# Side-chain swaps in a nanobody directed at ribosomal protein bS16

Target, small ribosomal subunit protein bS16 from Candidatus Sungbacteria (possibly a single domain of it): MLTIRFQRTGRRNDPAFRIVLAEQRSKPKSGELEILGSHHPKTKSTTLKQERIVYWLSKGAKASATVHNLLIAKGVIHGKKVHVVKAKPAASAVT

Starting nanobody (VHH): QVQLVESGGGLVQAGGSLRLSCAASGITISKYNMGWYRQAPGKERELVAGILTLIDFTYYADSVKGRFTISRDNAKNTVYLQMNSLKPEDTAVYYCAAANRDKYGVDYWGQGTQVTVSS

Co-folded model of the target and the binder:
């Protein structure tokens, strides 16, 4: 199964990330199949290859919860933030 | 046992400010996507603000951008929501949520704190 996930890069004190297409079960030589973007927390710099991301999602690639929420926040995809919100159970309502 | 305990709610005049806190125990907030949600009577629960803690990225609902700020203090294991320029339409029960970074769904909810903004 193909996934879209973060891959940590950068230094211990200056972390950076790539957004990558990869096999869910990582093989030694196939850690990532395509680089789909980058994110650098210190500079708050985010780059996303929107058309490539949408293409792979349309082919059944599955984004991690964190990637999914980033894509919604950046307007790359539409939909509910399924990774942050469950349907509220009635029993958790104040009574 | 995991608990998320919200505090800082109350009654405030329109234009005022409140700071909500969410003290977490039983989890480490830096390992979860943390968020604030709200629910007004007769309305669906909606996301207000979130932080993707892996990448230190914050995001907001359009209705609160520029007025609300989500933040965290990892040493205190606490998430905050600073609410400025409050409007009557911000009146709701505010919930803290902790969600898995990889799998779908919110793992933990707080009990909620009432925020009431009078005109």

Residues are numbered sequentially along each chain, not by an antibody scheme. All structures and binding outcomes described here are computed, and none is measured.

The site includes a largely hydrophobic surface formed by the target's strand residues F6, F17 and H39 and helical residues T66, N69, L70, A73 and K74. The nanobody's CDR2 covers it with L52, L54, I55 and F57. Alongside, the CDR3 residues R101 and D102 form backbone hydrogen bonds with target A65 and T66, and N33 of CDR1 also bonds to T66. The target's C-terminal loop meets the nanobody's L47 at K81 and its V106 at V85.

Each candidate is made from, and compared with, the best design so far, called the parent. Swaps always refer to the nanobody.

## L54D + G105L

This pair is predicted to be very harmful. In the parent, L54 of CDR2 rests against the target's F6 and F17, while G105 of CDR3 has no lasting contact. The candidate cannot be placed on the target with confidence, so its own contacts are unknown. Aspartate is a plausible liability, since burying a charge against aromatic rings costs hydration, but the added bulk at 105 may also matter. The starting design remains the parent.

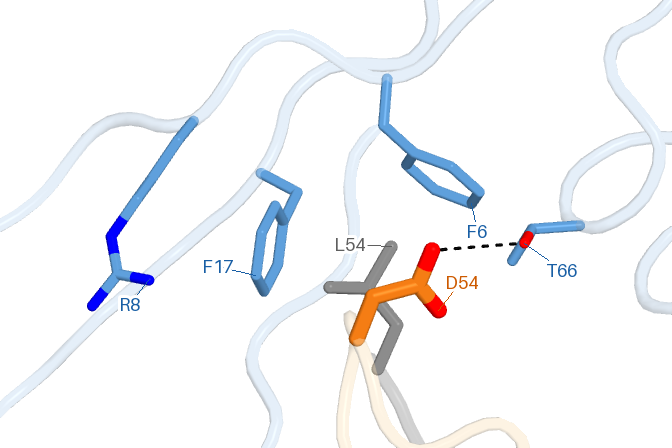
L54D beside target F6, R8, F17 and T66, with the old side chain in gray, the new one in orange and target residues in blue. Dashes in these pictures mark polar contacts in a single prediction; the description keeps to bonds found in a majority of the models.

## I55T + Y59E

Computed binding goes down sharply with I55T + Y59E. The parent's I55 nestles among target F6, F17, H39 and L70 and has a backbone hydrogen bond with H39, whereas Y59 only grazes N69 and A73. No reliable binding mode emerges after these CDR2 swaps. Threonine keeps the branching of isoleucine but is smaller and polar, so it probably fills this hydrophobic spot poorly. The new charge at 59 cannot be assessed separately.

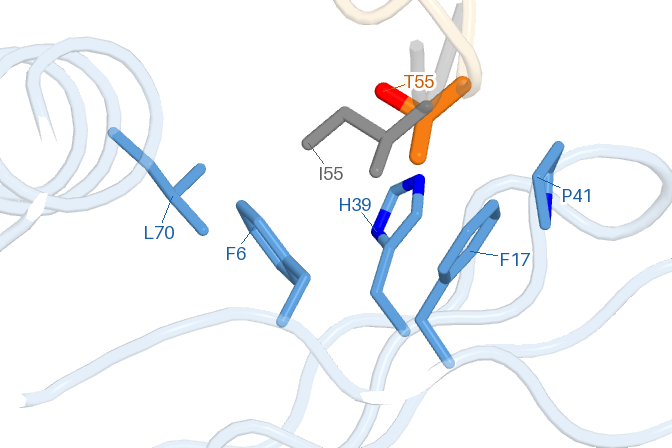
I55T, laid onto the parent's pose, with target F6, F17, H39, P41 and L70.

## A99K + Y104P

Together these CDR3 swaps are expected to hurt badly. Both original residues are marginal in the parent, A99 brushing target H83 and Y104 brushing A63, and the candidate's placement is uncertain. Losing such light contacts does not explain the result. A long lysine at the base of the loop, or a backbone-restricting proline within it, could instead distort the segment that bonds to target A65 and T66.

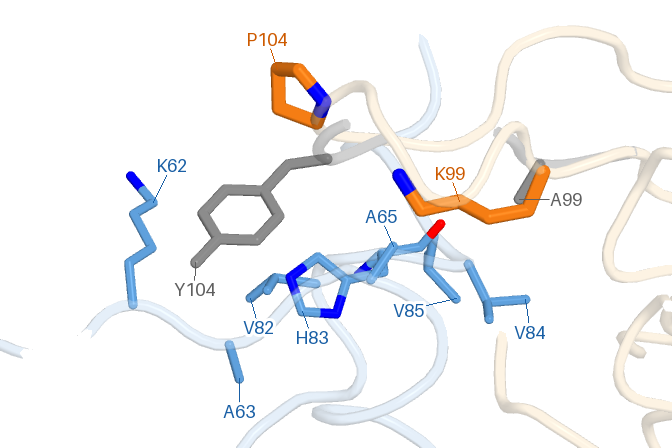
A99K and Y104P, laid onto the parent's pose, with target K62, A63, A65 and V82 to V85.

## L52D + Y59I

A large drop in computed binding follows L52D + Y59I. The parent's L52 lies along the target helix at T66, N69 and L70, and Y59 is at the fringe. The prediction yields no dependable complex. Aspartate at 52 would trade a nonpolar contact for a carboxylate with no evident positive partner among those residues. That makes it the likelier cause, although the swap at 59 is not cleared.

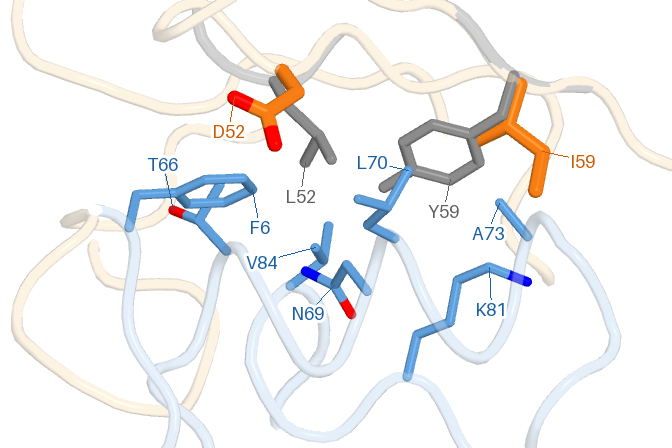
L52D and Y59I, laid onto the parent's pose, with target F6, T66, N69, L70, A73, K81 and V84.

## L54M + A99T

The combination L54M + A99T is predicted to be strongly harmful. It alters the leucine on target F6 and F17 and the alanine near H83, and leaves the docking unresolved. Methionine is hydrophobic but longer and more flexible than leucine, so the aromatic patch may need a particular shape as well as nonpolar character. Alternatively, threonine, like lysine before it, may be too large for position 99.

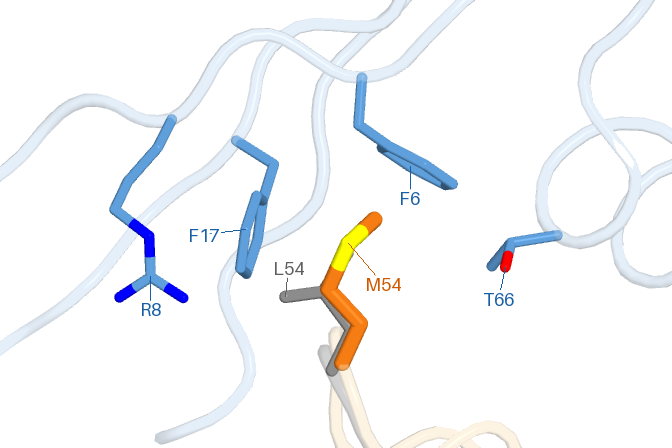
L54M with target F6, R8, F17 and T66.

## F57Y + R101Q

Making F57Y and R101Q is expected to hurt considerably. In the parent, the F57 ring leans on target L70, A73 and K74, and R101 bonds through its backbone to A65 and T66. The candidate has no trustworthy pose. Glutamine could in principle keep those backbone bonds, and tyrosine adds only a hydroxyl, so the contacts offer no clear explanation. The hydroxyl may lack room, or arginine may help shape CDR3.

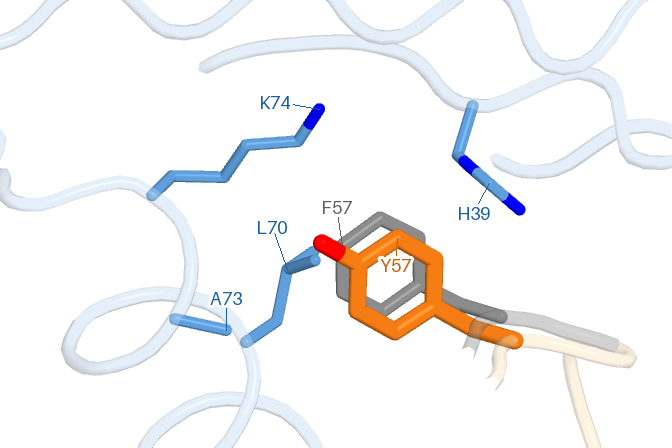
F57Y with target H39, L70, A73 and K74.

## L54T + D102E

With L54T + D102E, computed binding goes down steeply. The parent uses L54 to cover target F6 and F17, and the backbone of D102 to bond with A65. Neither interaction can be followed in the poorly defined new complex. Threonine offers the rings less nonpolar surface than leucine does. Glutamate preserves the charge at 102, but its extra length could disturb a turn that aspartate supports.

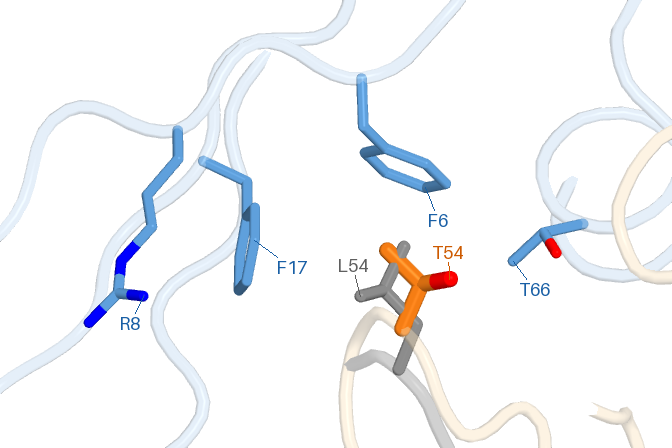
L54T with target F6, R8, F17 and T66.

## L54I + F57H

These two CDR2 swaps are predicted to be highly harmful. They change both the contact with target F6 and F17 and the contact with L70, A73 and K74, and no convincing arrangement of the chains remains. Isoleucine branches closer to the backbone than leucine and may not reach the rings in the same way. Histidine is smaller and more polar than phenylalanine, and probably a poorer partner for the helix surface.

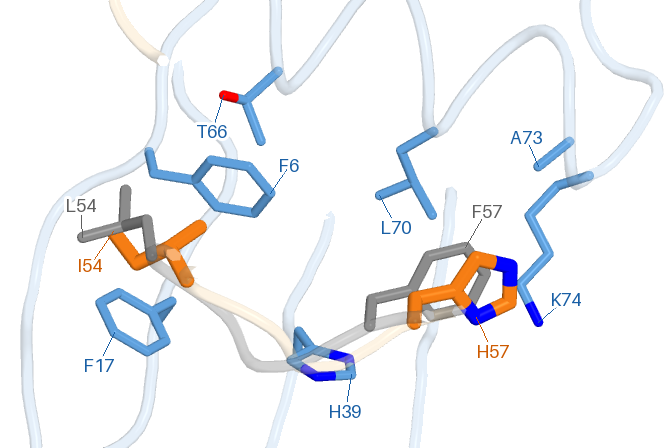
L54I and F57H with target F6, F17, H39, T66, L70, A73 and K74.

## A99G + G105R

The CDR3 pair A99G + G105R is predicted to be helpful. Glycine gives up the faint contact of A99 with target H83, while arginine at 105, where there was no steady contact, now skims V84 and A87. These small changes hardly account for the gain. However, in this model the nanobody's Y104 settles against target K62, A63, A65 and H68, with a hydrogen bond to the A63 backbone, and its Y59 sits more firmly on N69 and A73.

One inference is that moving the glycine lets CDR3 seat differently, though neither swap can be credited alone. Both are carried forward, and this candidate becomes the parent.

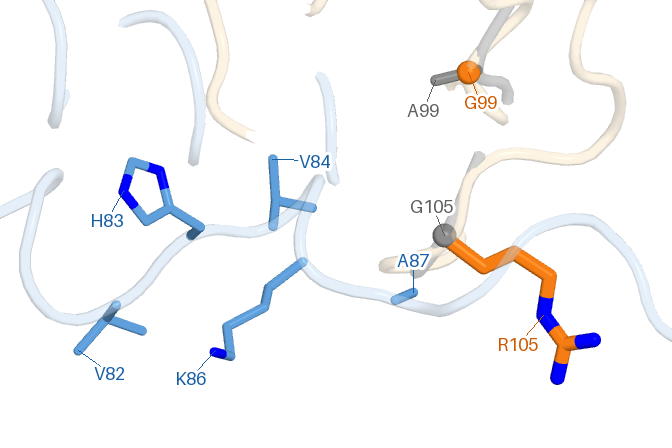
A99G and G105R with target V82, H83, V84, K86 and A87.

## L54I + Y104D

Computed binding goes down by a wide margin when L54I + Y104D is applied to the new parent. The swaps replace the leucine on target F6 and F17 and the tyrosine now lying on K62, A63, A65 and H68. The resulting pose is too uncertain to read. Aspartate would withdraw most of the nonpolar surface at 104. Yet L54I also appears in an earlier candidate with a large predicted loss, so it could be responsible here as well.

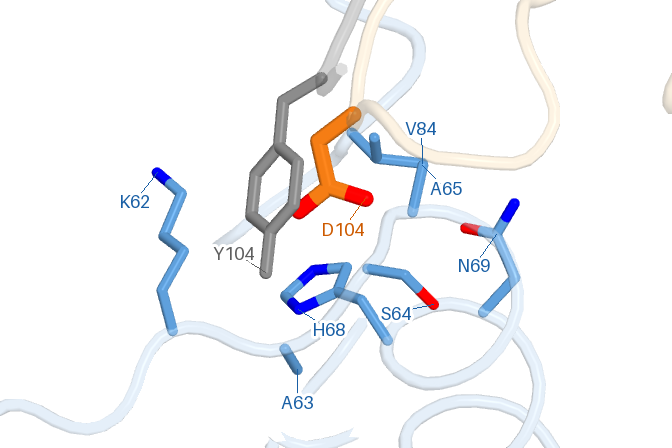
Y104D, laid onto the parent's pose, with target K62 to A65, H68, N69 and V84.

## I55Q + Y59D

This CDR2 combination is expected to hurt severely. The parent's I55 still occupies the space among target F6, F17, H39 and L70, and Y59 rests on N69 and A73. The candidate finds no well-supported position. Both swaps put strongly polar groups where hydrocarbon or an aromatic ring meets the target, which probably costs packing without supplying a compensating hydrogen bond.

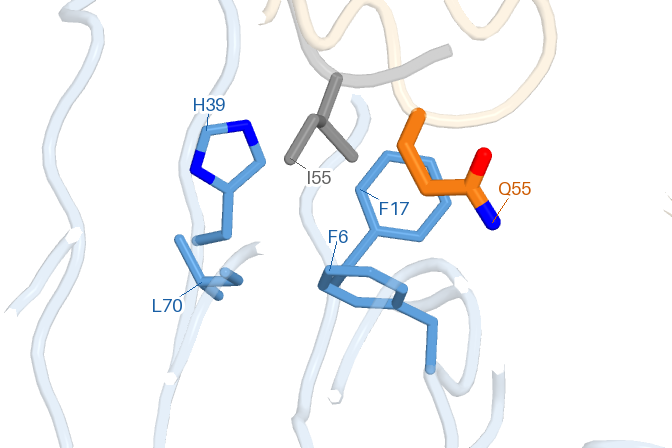
I55Q with target F6, F17, H39 and L70.

## L52I + I55L

Exchanging isomers through L52I + I55L is predicted to be very harmful. The contacts at stake are those of L52 with target T66, N69 and L70, and of I55 with F6, F17, H39 and L70. The modelled docking becomes unreliable even though size and charge are unchanged. This suggests that the position of the side-chain branch matters at one or both sites, for packing or for the conformation of CDR2.

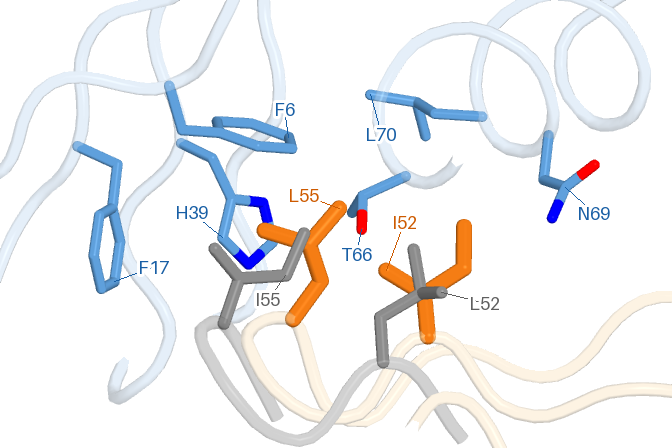
L52I and I55L with target F6, F17, H39, T66, N69 and L70.

## I55L + Y59K

For I55L + Y59K, computed binding goes far down. Leucine again replaces the isoleucine next to target F6, F17, H39 and L70, and lysine replaces the ring on N69 and A73. No credible complex is obtained. The recurrence of I55L fits a shape requirement at 55 without proving it, because a flexible positive side chain at 59 may itself be unwelcome on a lysine-rich target.

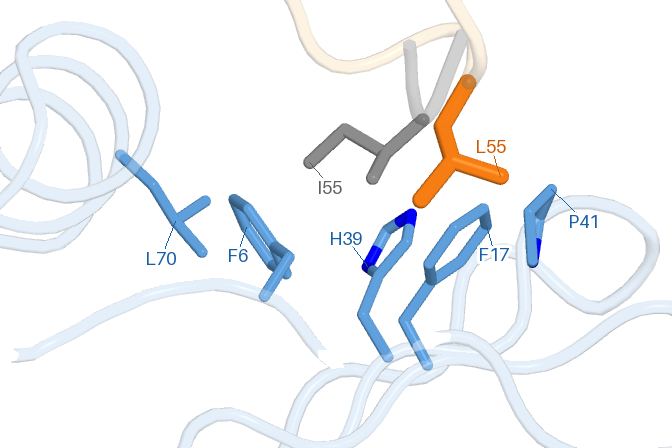
I55L, laid onto the parent's pose, with target F6, F17, H39, P41 and L70.

## Y104I + V106I

Computed binding goes up with Y104I + V106I. Isoleucine at 104 keeps the packing against target A65 and H68 but loses tyrosine's contacts with K62 and A63, including the hydrogen bond. At 106, the firm contact of valine with target V85 gives way to light touches on V82, H83, V85 and A87.

The contacts alone do not explain the gain, but they indicate that the tyrosine's hydrogen bond is dispensable. A compact hydrophobic group may suit the surface at A65 and H68, which would also fit the predicted losses in candidates with proline or aspartate at 104. The two contributions are not separated. Both swaps join A99G and G105R in the new parent.

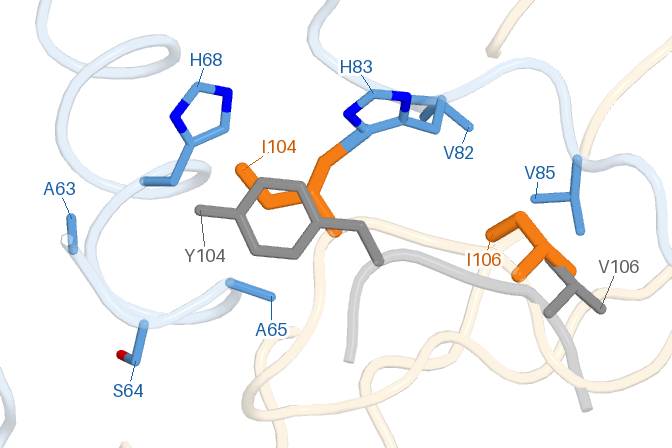
Y104I and V106I with target A63, S64, A65, H68, V82, H83 and V85.

## I55F + D56Y

Introducing I55F and D56Y is expected to hurt greatly. In the parent, I55 fits against target F6, F17, H39 and L70, while D56 only just reaches P41. The candidate's orientation on the target is left in doubt. Phenylalanine may overfill a space that fits isoleucine, consistent with the shape preference suggested by threonine, glutamine and leucine. A second large ring at 56 could add crowding.

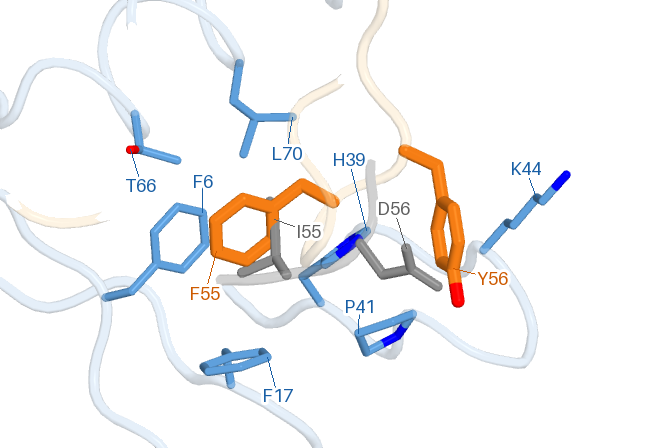
I55F and D56Y with target F6, F17, H39, P41, K44, T66 and L70.

## N33I + N100M

The pair N33I + N100M is predicted to be strongly harmful. The parent's N33 hydrogen-bonds to target T66, and N100 of CDR3 makes glancing contact with A65. The candidate cannot be docked with any assurance. An isoleucine side chain cannot hydrogen-bond, so T66 may be left without a polar partner. Methionine at 100 could also unsettle the adjacent backbone bonds of the nanobody's R101 and D102.

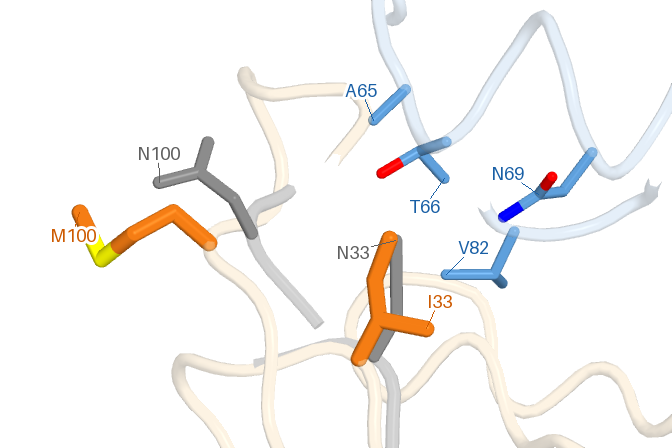
N33I and N100M with target A65, T66, N69 and V82.

## The resulting design and what the target favors

The best design carries A99G + Y104I + G105R + V106I: QVQLVESGGGLVQAGGSLRLSCAASGITISKYNMGWYRQAPGKERELVAGILTLIDFTYYADSVKGRFTISRDNAKNTVYLQMNSLKPEDTAVYYCAAGNRDKIRIDYWGQGTQVTVSS

Its predicted binding is far better than that of the starting nanobody, although the modelled interface is only moderately confident. All four swaps lie in CDR3, and the original CDR1 and CDR2 contacts persist. In the framework, L47 still lies on target K81, and Q111 rests on A91 and V94.

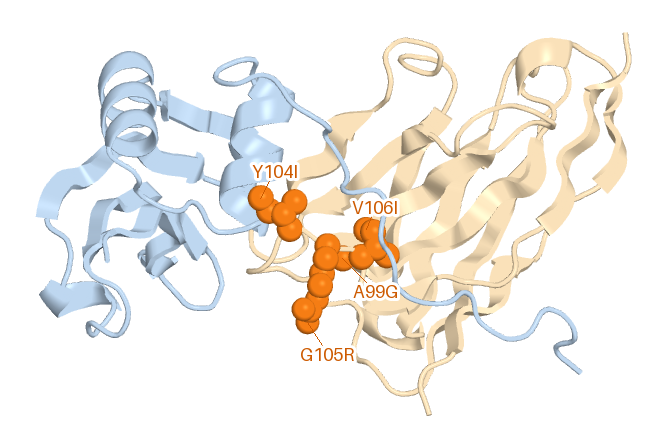
The final complex, with the target in pale blue, the nanobody in pale orange and the side chains that differ from the start as orange spheres.

The predictions favor a closely fitted hydrophobic CDR2: L54 and I55 on the target's F6 and F17, L52 and F57 on the helix around L70, and Y59 on A73. They also favor keeping the polar anchor, in which the nanobody's N33 and the backbone of R101 and D102 bond to target A65 and T66. The room for predicted improvement lies in CDR3, with glycine at 99 paired with arginine at 105, and isoleucine at both 104 and 106.

The changes to avoid are charged or polar replacements for the CDR2 packing residues, reshaping of those residues even with isomers, larger side chains at 99, proline or aspartate at 104, and loss of the hydrogen-bonding side chain at 33. Because every swap comes with a partner, these preferences are firmest at 54 and 55, where varied replacements all accompany large predicted losses.